Student: How does a small protein grip a surface where greasy loop residues sit among charged side chains? That is the problem posed by this site on a predicted ester cyclase from Thermomonosporaceae.

The target is: MTDKDLARTNKEILRRYYARASGRRDDAADDRLAEFFHEDVELPANTLPHGRQGLEGLREHNRYMRTVLAGGPPTVEAMIAEGDKVAVRLTLRGRVIGELMGLRPSDKEFEIEEHMIFTFRNGKVSRVDRVADRYALVEQVGQGSISIG

The starting minibinder, 64 residues long, is: SVEALVELVRERYGITDPRDLSTARYFLRQPEVRILLRGASDEELAAAAARFVERWRRFREREQ

Predicted structure:
């Protein structure tokens, strides 16, 4: 498979991933993450406490986030592929519904950018890198969130 | 420093499990916390970290 064919195939895999309700919706969607991610997928070092790795780490992350955030699926704004990597620019929308890193529940909605790089191996994701606009998050919904006690 | 704050969490809240201290360290390093808490005292930071440790522990207990 040529480098161009690989990039096109990997983009199509991610388009299917984002078209589904997977990742944000429920435990059944998390069970299907194995269709898209390797069991040993490498996550960013600071994704979750204790540095848990692999697909179960991703499932745990998603379950935790559902306890503190509510929102719709991300909007894919751009997707660019080269080699074994696909870069994605997302818009995330939602509301804080539980305490998240010092942020208290709020009736304000946020709208922030997140950038992802997915590294593929044999048609599945083997590594995820991400950066979310956390300053914008705090600015939009963080007023009065941290209190003592 | 983050390590000084983690030690305060250990001393003030009796949190000695290495995994729980790692959880406190994770919390204290998050950008949201650094932005929101830029004017907070060490005691306020340690209290918030201890609360996050308890919340994370309870979440994980439900997951087993």
């Amino acid at each position: 498979m040529t480098d161009k064919d690989l990039a096109r195939t990997n983009k199509e895999i991610l388009r299917r991933y984002y078209a589904r309700a997977s990742g944000r919706r429920d435990d059944a969607a998390d069970d299907r993450l194995a269709e898209f991610f390797h069991e040993d997928v490498e996550l960013p070092a600071n994704t979750l406490p204790h540095g848990r790795q692999g697909l179960e780490g991703l499932r745990e992350h998603n379950r935790y986030m559902r306890t503190v955030l509510a929102g719709g699926p991300p909007t894919v704004e751009a997707m660019i592929a080269e080699g074994d990597k696909v870069a994605v620019r997302l818009t995330l929308r939602g509301r804080v519904i539980g305490e998240l890193m010092g942020l208290r529940p709020s009736d304000k909605e946020f709208e922030i950018e997140e950038h992802m790089i997915f590294t593929f191996r044999n048609g599945k994701v083997s590594r995820v890198d991400r950066v979310a606009d956390r300053y914008a998050l705090v600015e939009q919904v963080g007023q009065g969130s941290i209190s003592i006690g | 420093s983050v390590e000084a704050l983690v030690e305060l969490v250990r001393e003030r809240y009796g949190i000695t499990d290495p995994r729980d201290l790692s959880t406190a360290r994770y919390f204290l390093r998050q950008p949201e916390v650094r932005i929101l808490l830029r004017g907070a005292s060490d005691e306020e930071l340690a209290a918030a970290a201890a609360r996050f440790v308890e919340r994370w522990r309870r979440f994980r207990e439900r997951e087993q």

Tutor: It has to cover the nonpolar patches while accommodating the charges. Binder helix 2 lies against the target loop around P49, helix 3 meets target M101 and R134, and helix 4 reaches target E99 and Y64. All structures and binding effects here come from modelling, so none is an experimental finding. Each variant carries a swap in the binder and is compared with the baseline, the best design so far.

Student: Does L36->R gain or lose affinity?

Tutor: It is predicted to lose affinity. In helix 3, leucine rests against target G102, L103, V138 and S145. Arginine hydrogen-bonds to target Q143 but gives up V138 and S145 and approaches the positive R104, probably a poor trade.

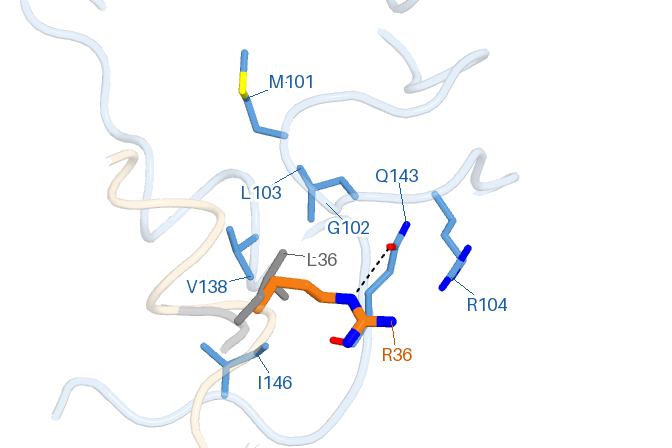
L36->R near target L103, R104 and Q143, with the old side chain gray, the new one orange and target residues blue. Here and below, any dashes link polar atoms that lie close in one sampled model; the text follows the consensus of the predictions, so the two can differ.

Student: How does binding shift, if at all, with F59->M?

Tutor: Predicted binding shifts downward. This helix 4 ring lies against target E60, R63 and Y64. Methionine yields no reliable pose, so I can only infer that a flexible chain replaces the flat ring poorly.

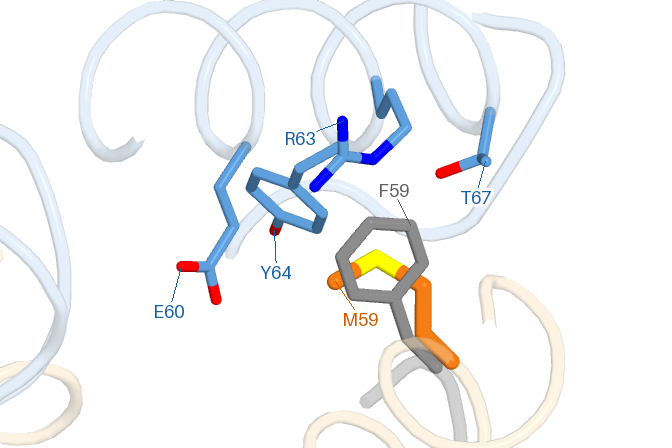
F59->M beside target E60, R63 and Y64.

Student: How does F59->Q alter recognition of the target?

Tutor: Modelled recognition worsens, again with an uncertain pose. Glutamine is polar and also lacks the ring's broad face.

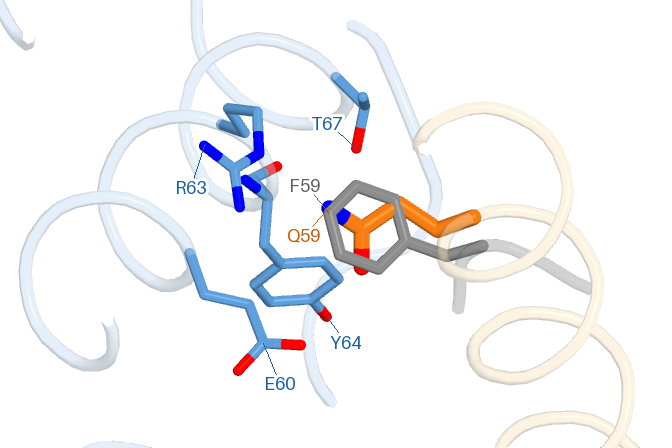
F59->Q with target E60, R63, Y64 and T67.

Student: Is R19->N predicted to strengthen or weaken binding?

Tutor: Neither; it stays about the same. At this helix 2 position, both residues touch target H50 and form a backbone hydrogen bond with it, so arginine's charge seems dispensable. The baseline stays.

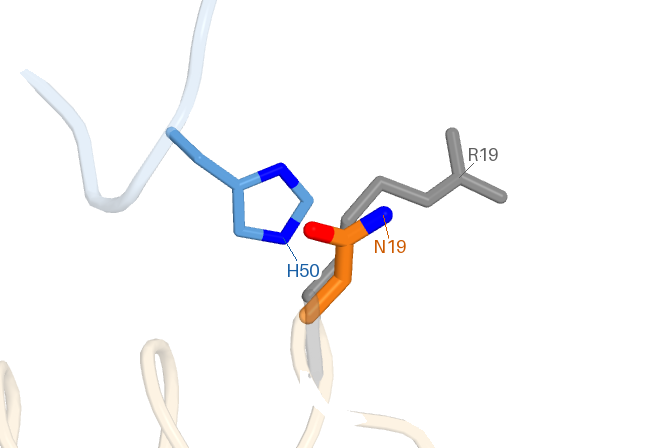
R19->N next to target H50.

Student: Does F59->R hurt or help?

Tutor: It hurts predicted binding. Arginine still touches target Y64 and forms a salt bridge with E60, but it also sits near the like-charged R63. Together, the swaps here suggest that the aromatic ring matters.

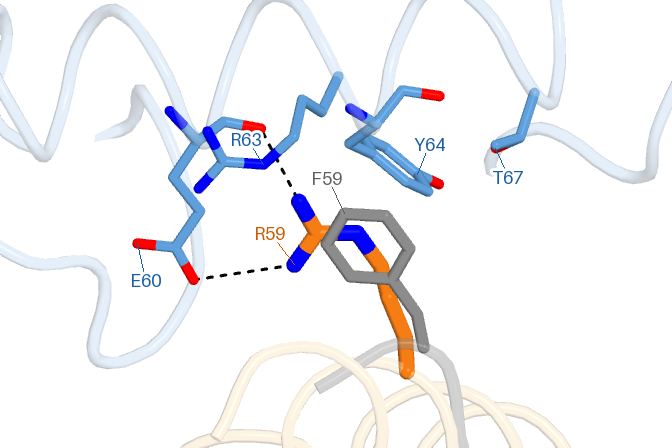
F59->R among target E60, R63 and Y64.

Student: True or false: E32->K would boost affinity.

Tutor: True, predicted affinity rises greatly, and this becomes the baseline. In helix 3, glutamate touches target M101 and V138 and forms a salt bridge with R134. Lysine keeps touching M101 and R134 despite the like charge. Meanwhile, binder I35 and L36 gain contact with target R134, L36 reaches M101, and binder R19 loosens from target H50. The interface may settle better overall, but charge pairing does not explain the gain.

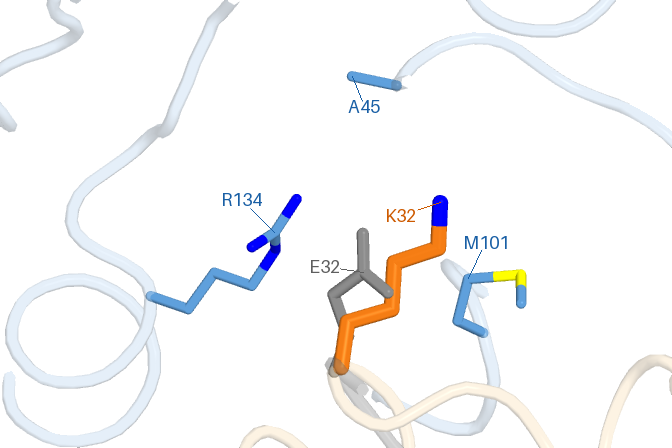
E32->K near target M101 and R134, with the old binder laid onto the new pose.

Student: Is affinity gained or lost with F27->Y?

Tutor: It is lost, by prediction. The helix 2 ring still meets target M101, and the added hydroxyl bonds to that residue's backbone. However, binder Q30 and K32 lose touch with M101, so the new bond may come at the expense of the surrounding fit.

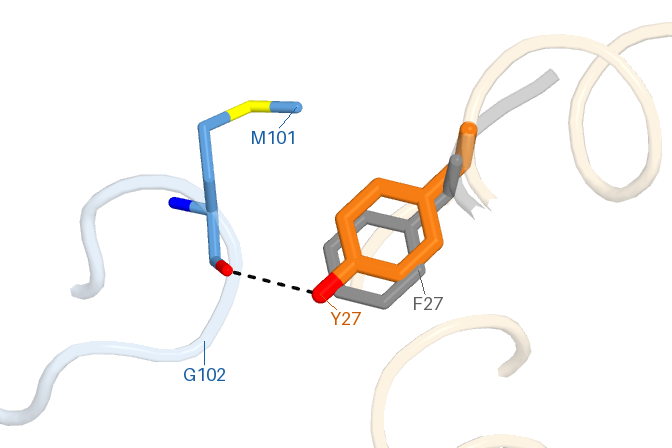
F27->Y beside target M101 and G102.

Student: Does binding shift with R55->Q?

Tutor: Computed binding hardly shifts, so the baseline keeps arginine. From helix 4, it lies against target Y64 and G98 and hydrogen-bonds to T67. Glutamine bonds to the backbone of target E99 instead, apparently a fair exchange.

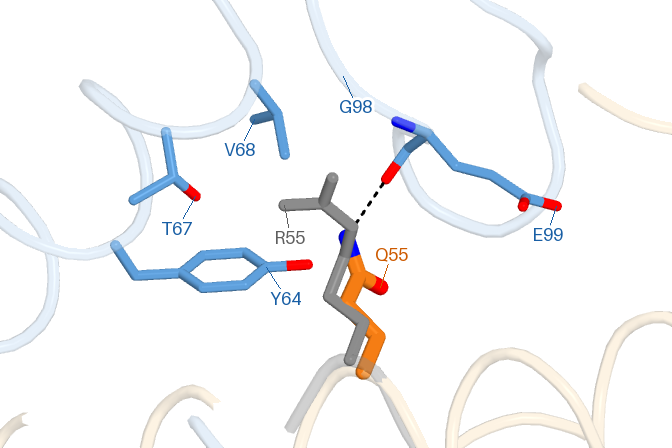
R55->Q among target Y64, T67, G98 and E99.

Student: What does F52->L do to recognition?

Tutor: Predicted recognition worsens. Phenylalanine in helix 4 spans target P49 and M101, whereas leucine only grazes Y64. It is nonpolar too, but probably too short to bridge those loops.

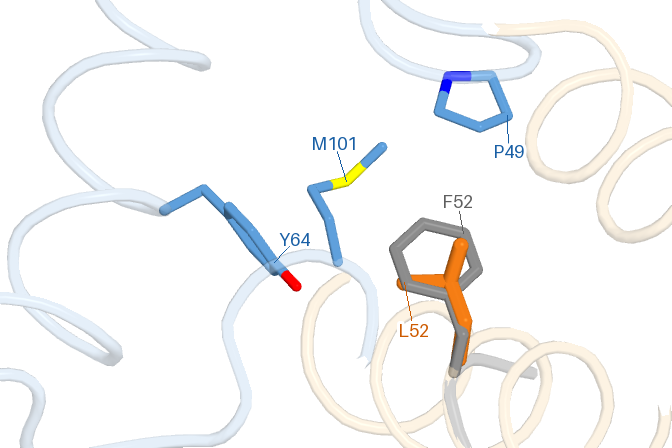
F52->L with target P49, Y64 and M101.

Student: Would R19->Y strengthen or weaken binding?

Tutor: It is predicted to strengthen it, and joins K32 in the baseline. Arginine by now only brushes target H50, while tyrosine rests against it. Binder T23 also gains a hydrogen bond to H50, and binder Y26 one to target T47. The ring plausibly steadies helix 2 along this loop.

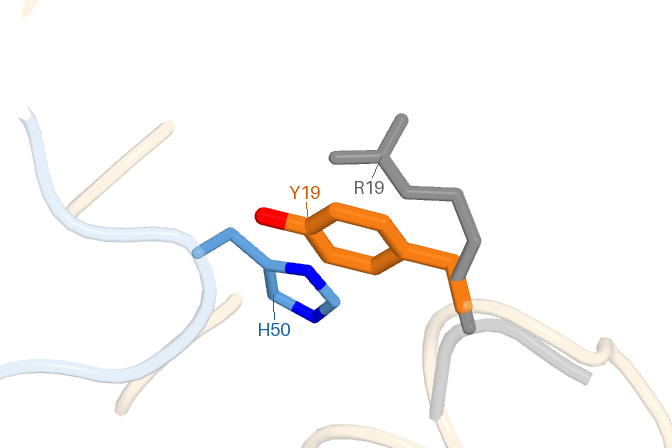
R19->Y next to target H50.

Student: Does F27->D help or hurt?

Tutor: It hurts predicted binding badly, and no dependable pose emerges. A short, charged side chain is presumably a poor partner for target M101, which the phenylalanine covers.

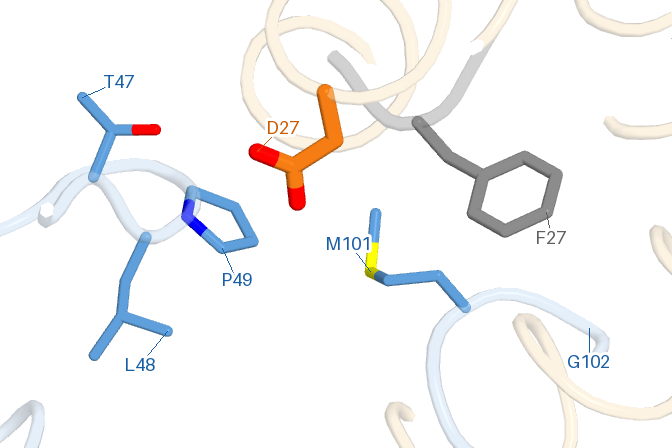
F27->D near target P49 and M101, with the variant laid onto the earlier design's pose.

Student: True or false: R51->K would raise affinity.

Tutor: False; predicted affinity falls sharply. Both helix 4 side chains touch target E99 and form a salt bridge with it. Binder Q30 loses target M101, but other contacts appear, so the contacts leave a drop this large unexplained.

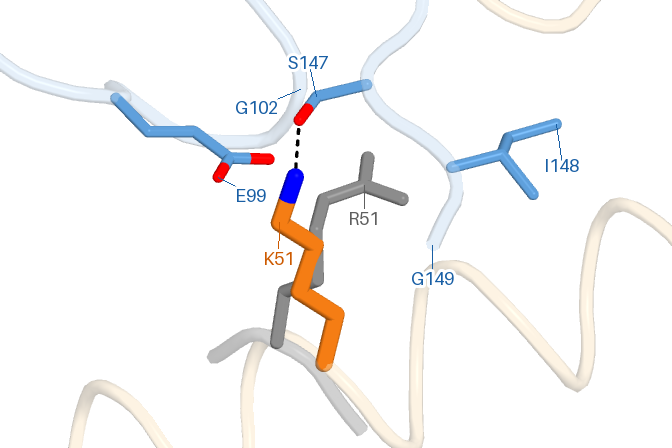
R51->K near target E99 and G102.

Student: Does K32->L gain or lose affinity?

Tutor: It loses a great deal in the prediction. Leucine removes the like charge near target R134 and adds contact with L100 and L137. Yet binder Y26 loses its hydrogen bonds to target T47 and moves toward N46. Perhaps the local gain disturbs helix 2.

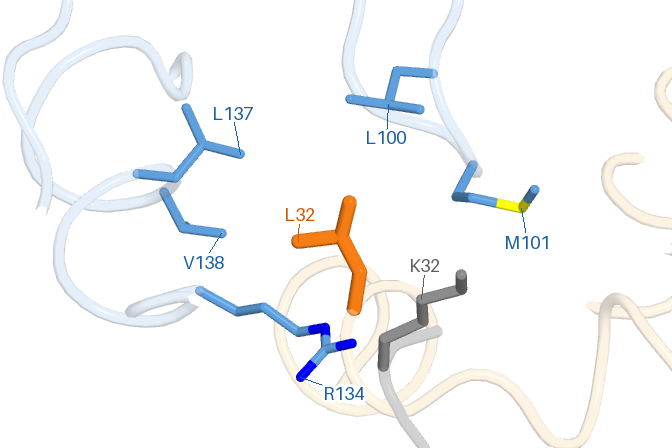
K32->L among target L100, M101, R134 and L137.

Student: Which way, if any, does L37->D shift binding?

Tutor: Far downward, as modelled. Leucine in helix 3 touches target G102, while aspartate finds no lasting partner, and binder Y26 loosens from target T47. Losing nonpolar bulk may unsettle the binder beyond this one position.

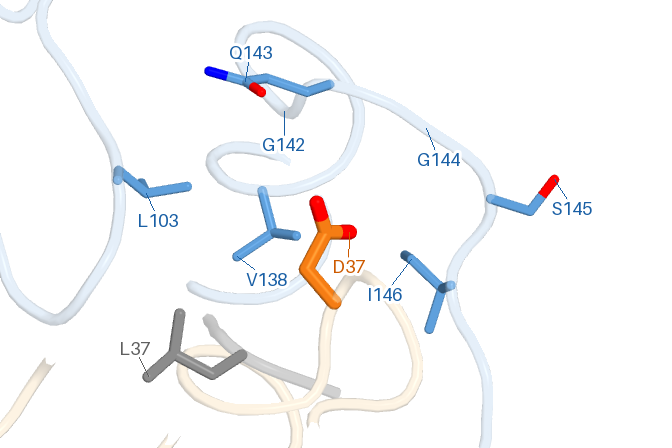
L37->D with target L103, V138 and I146.

Student: How does R38->Q affect recognition?

Tutor: Predicted recognition is essentially unchanged, and the baseline stays. In the loop after helix 3, arginine skims target V138, and glutamine skims Y135 and V138. Binder L37 and E44 pick up contact with target I146, without evident benefit.

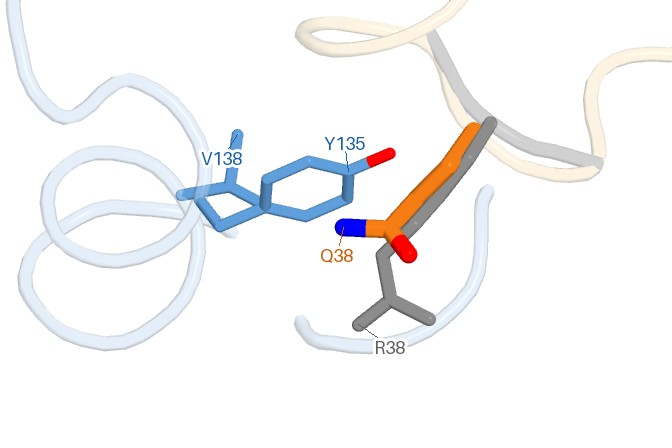
R38->Q near target Y135 and V138.

Student: Should L36->F strengthen or weaken binding?

Tutor: It is predicted to strengthen it, and is carried into the baseline. Leucine now touches target M101 and L103. Phenylalanine keeps those and reaches L100, R134, L137 and V138. A large nonpolar ring seems to fill this mostly greasy hollow, which also fits the poorer showing of charged arginine.

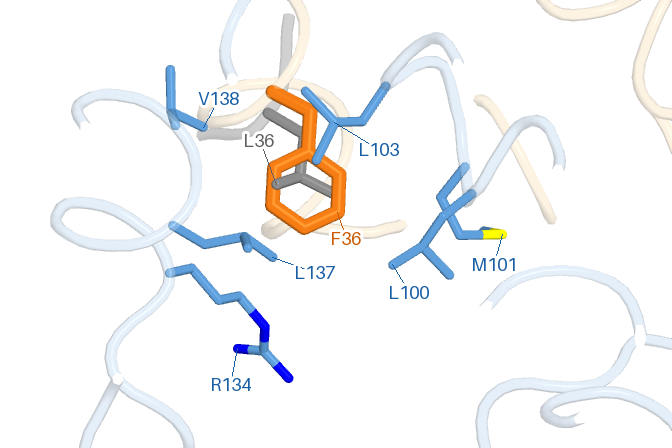
L36->F among target L100, M101, L103, R134, L137 and V138.

Student: Is F52->Y a help or a hindrance?

Tutor: Neither, in the model, so phenylalanine stays. Tyrosine spans target P49 and M101 in the same way, and its hydroxyl appears to be tolerated.

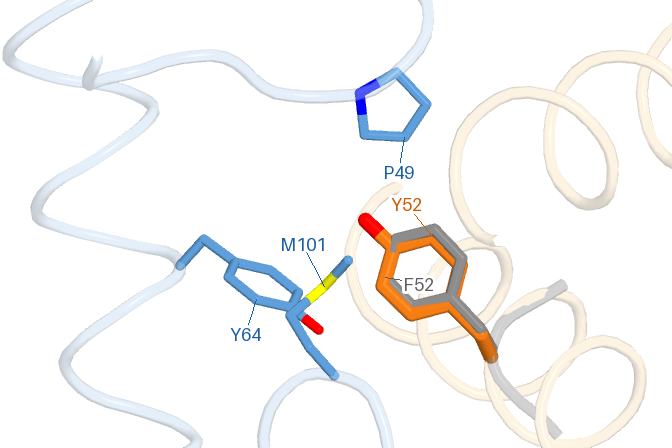
F52->Y beside target P49, Y64 and M101.

Student: True or false: F52->E would improve affinity.

Tutor: False; computed affinity goes down. Glutamate makes only glancing contact with target P49, Y64 and M101, and binder R55 and W56 lose target Y64. Given the leucine and tyrosine results, this position appears to need a ring.

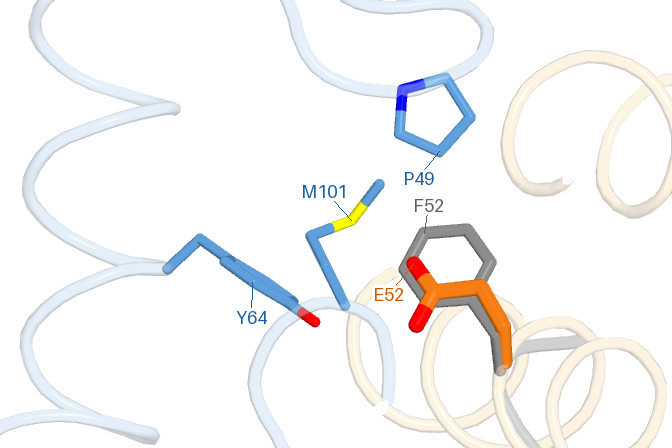
F52->E with target P49, Y64 and M101.

Student: Does R51->Y gain or lose affinity?

Tutor: It is predicted to lose affinity. Tyrosine touches target E99 and avoids the like charge near R104, but gives up the salt bridge, while binder R55 loses target Y64 and G98. Since lysine also fares poorly, arginine's shape may matter along with its charge.

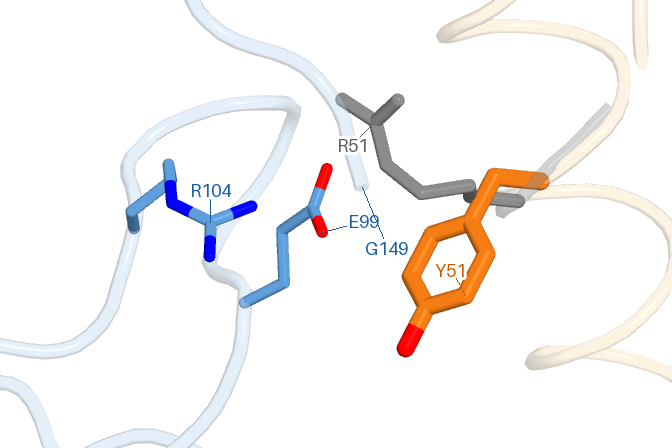
R51->Y near target E99 and R104.

Student: Which design comes out best overall?

Tutor: The one carrying R19->Y/E32->K/L36->F. Its predicted binding is far better than that of the starting design, and its interface is modelled with confidence.

Its sequence is: SVEALVELVRERYGITDPYDLSTARYFLRQPKVRIFLRGASDEELAAAAARFVERWRRFREREQ

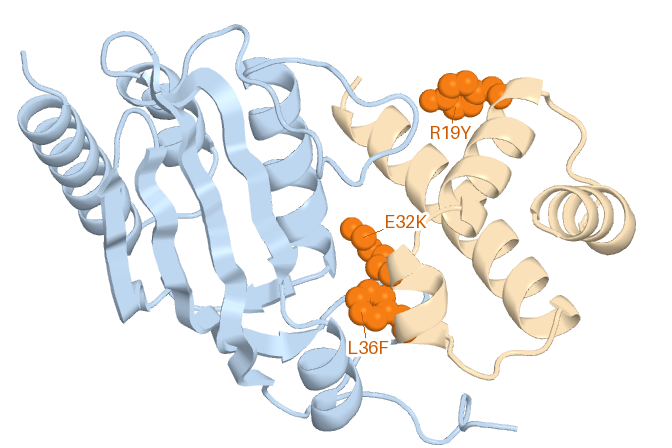
The final complex, with the target pale blue, the binder pale orange and the changed side chains as orange spheres.

Student: So what does this target want from a binder?

Tutor: The predictions favor aromatic rings at several binder positions: F36 in the hollow by target M101, L103 and V138, F27 on M101, phenylalanine or tyrosine at 52 across P49 and M101, F59 against R63 and Y64, and Y19 on H50. Binder Y26 and W56 also cover the target's P49 loop, though no variant tests them.

They also favor arginine at binder 51 facing target E99, leucine at 37, and lysine at 32 despite the nearby target R134. Binder positions 38 and 55 tolerate glutamine.

They argue against acids at binder 27, 32, 37 and 52, arginine at 36, leucine at 32, a hydroxyl on the ring at 27, and losing the rings at 52 or 59. A new hydrogen bond or salt bridge is no guarantee of better predicted binding when the packing around it suffers.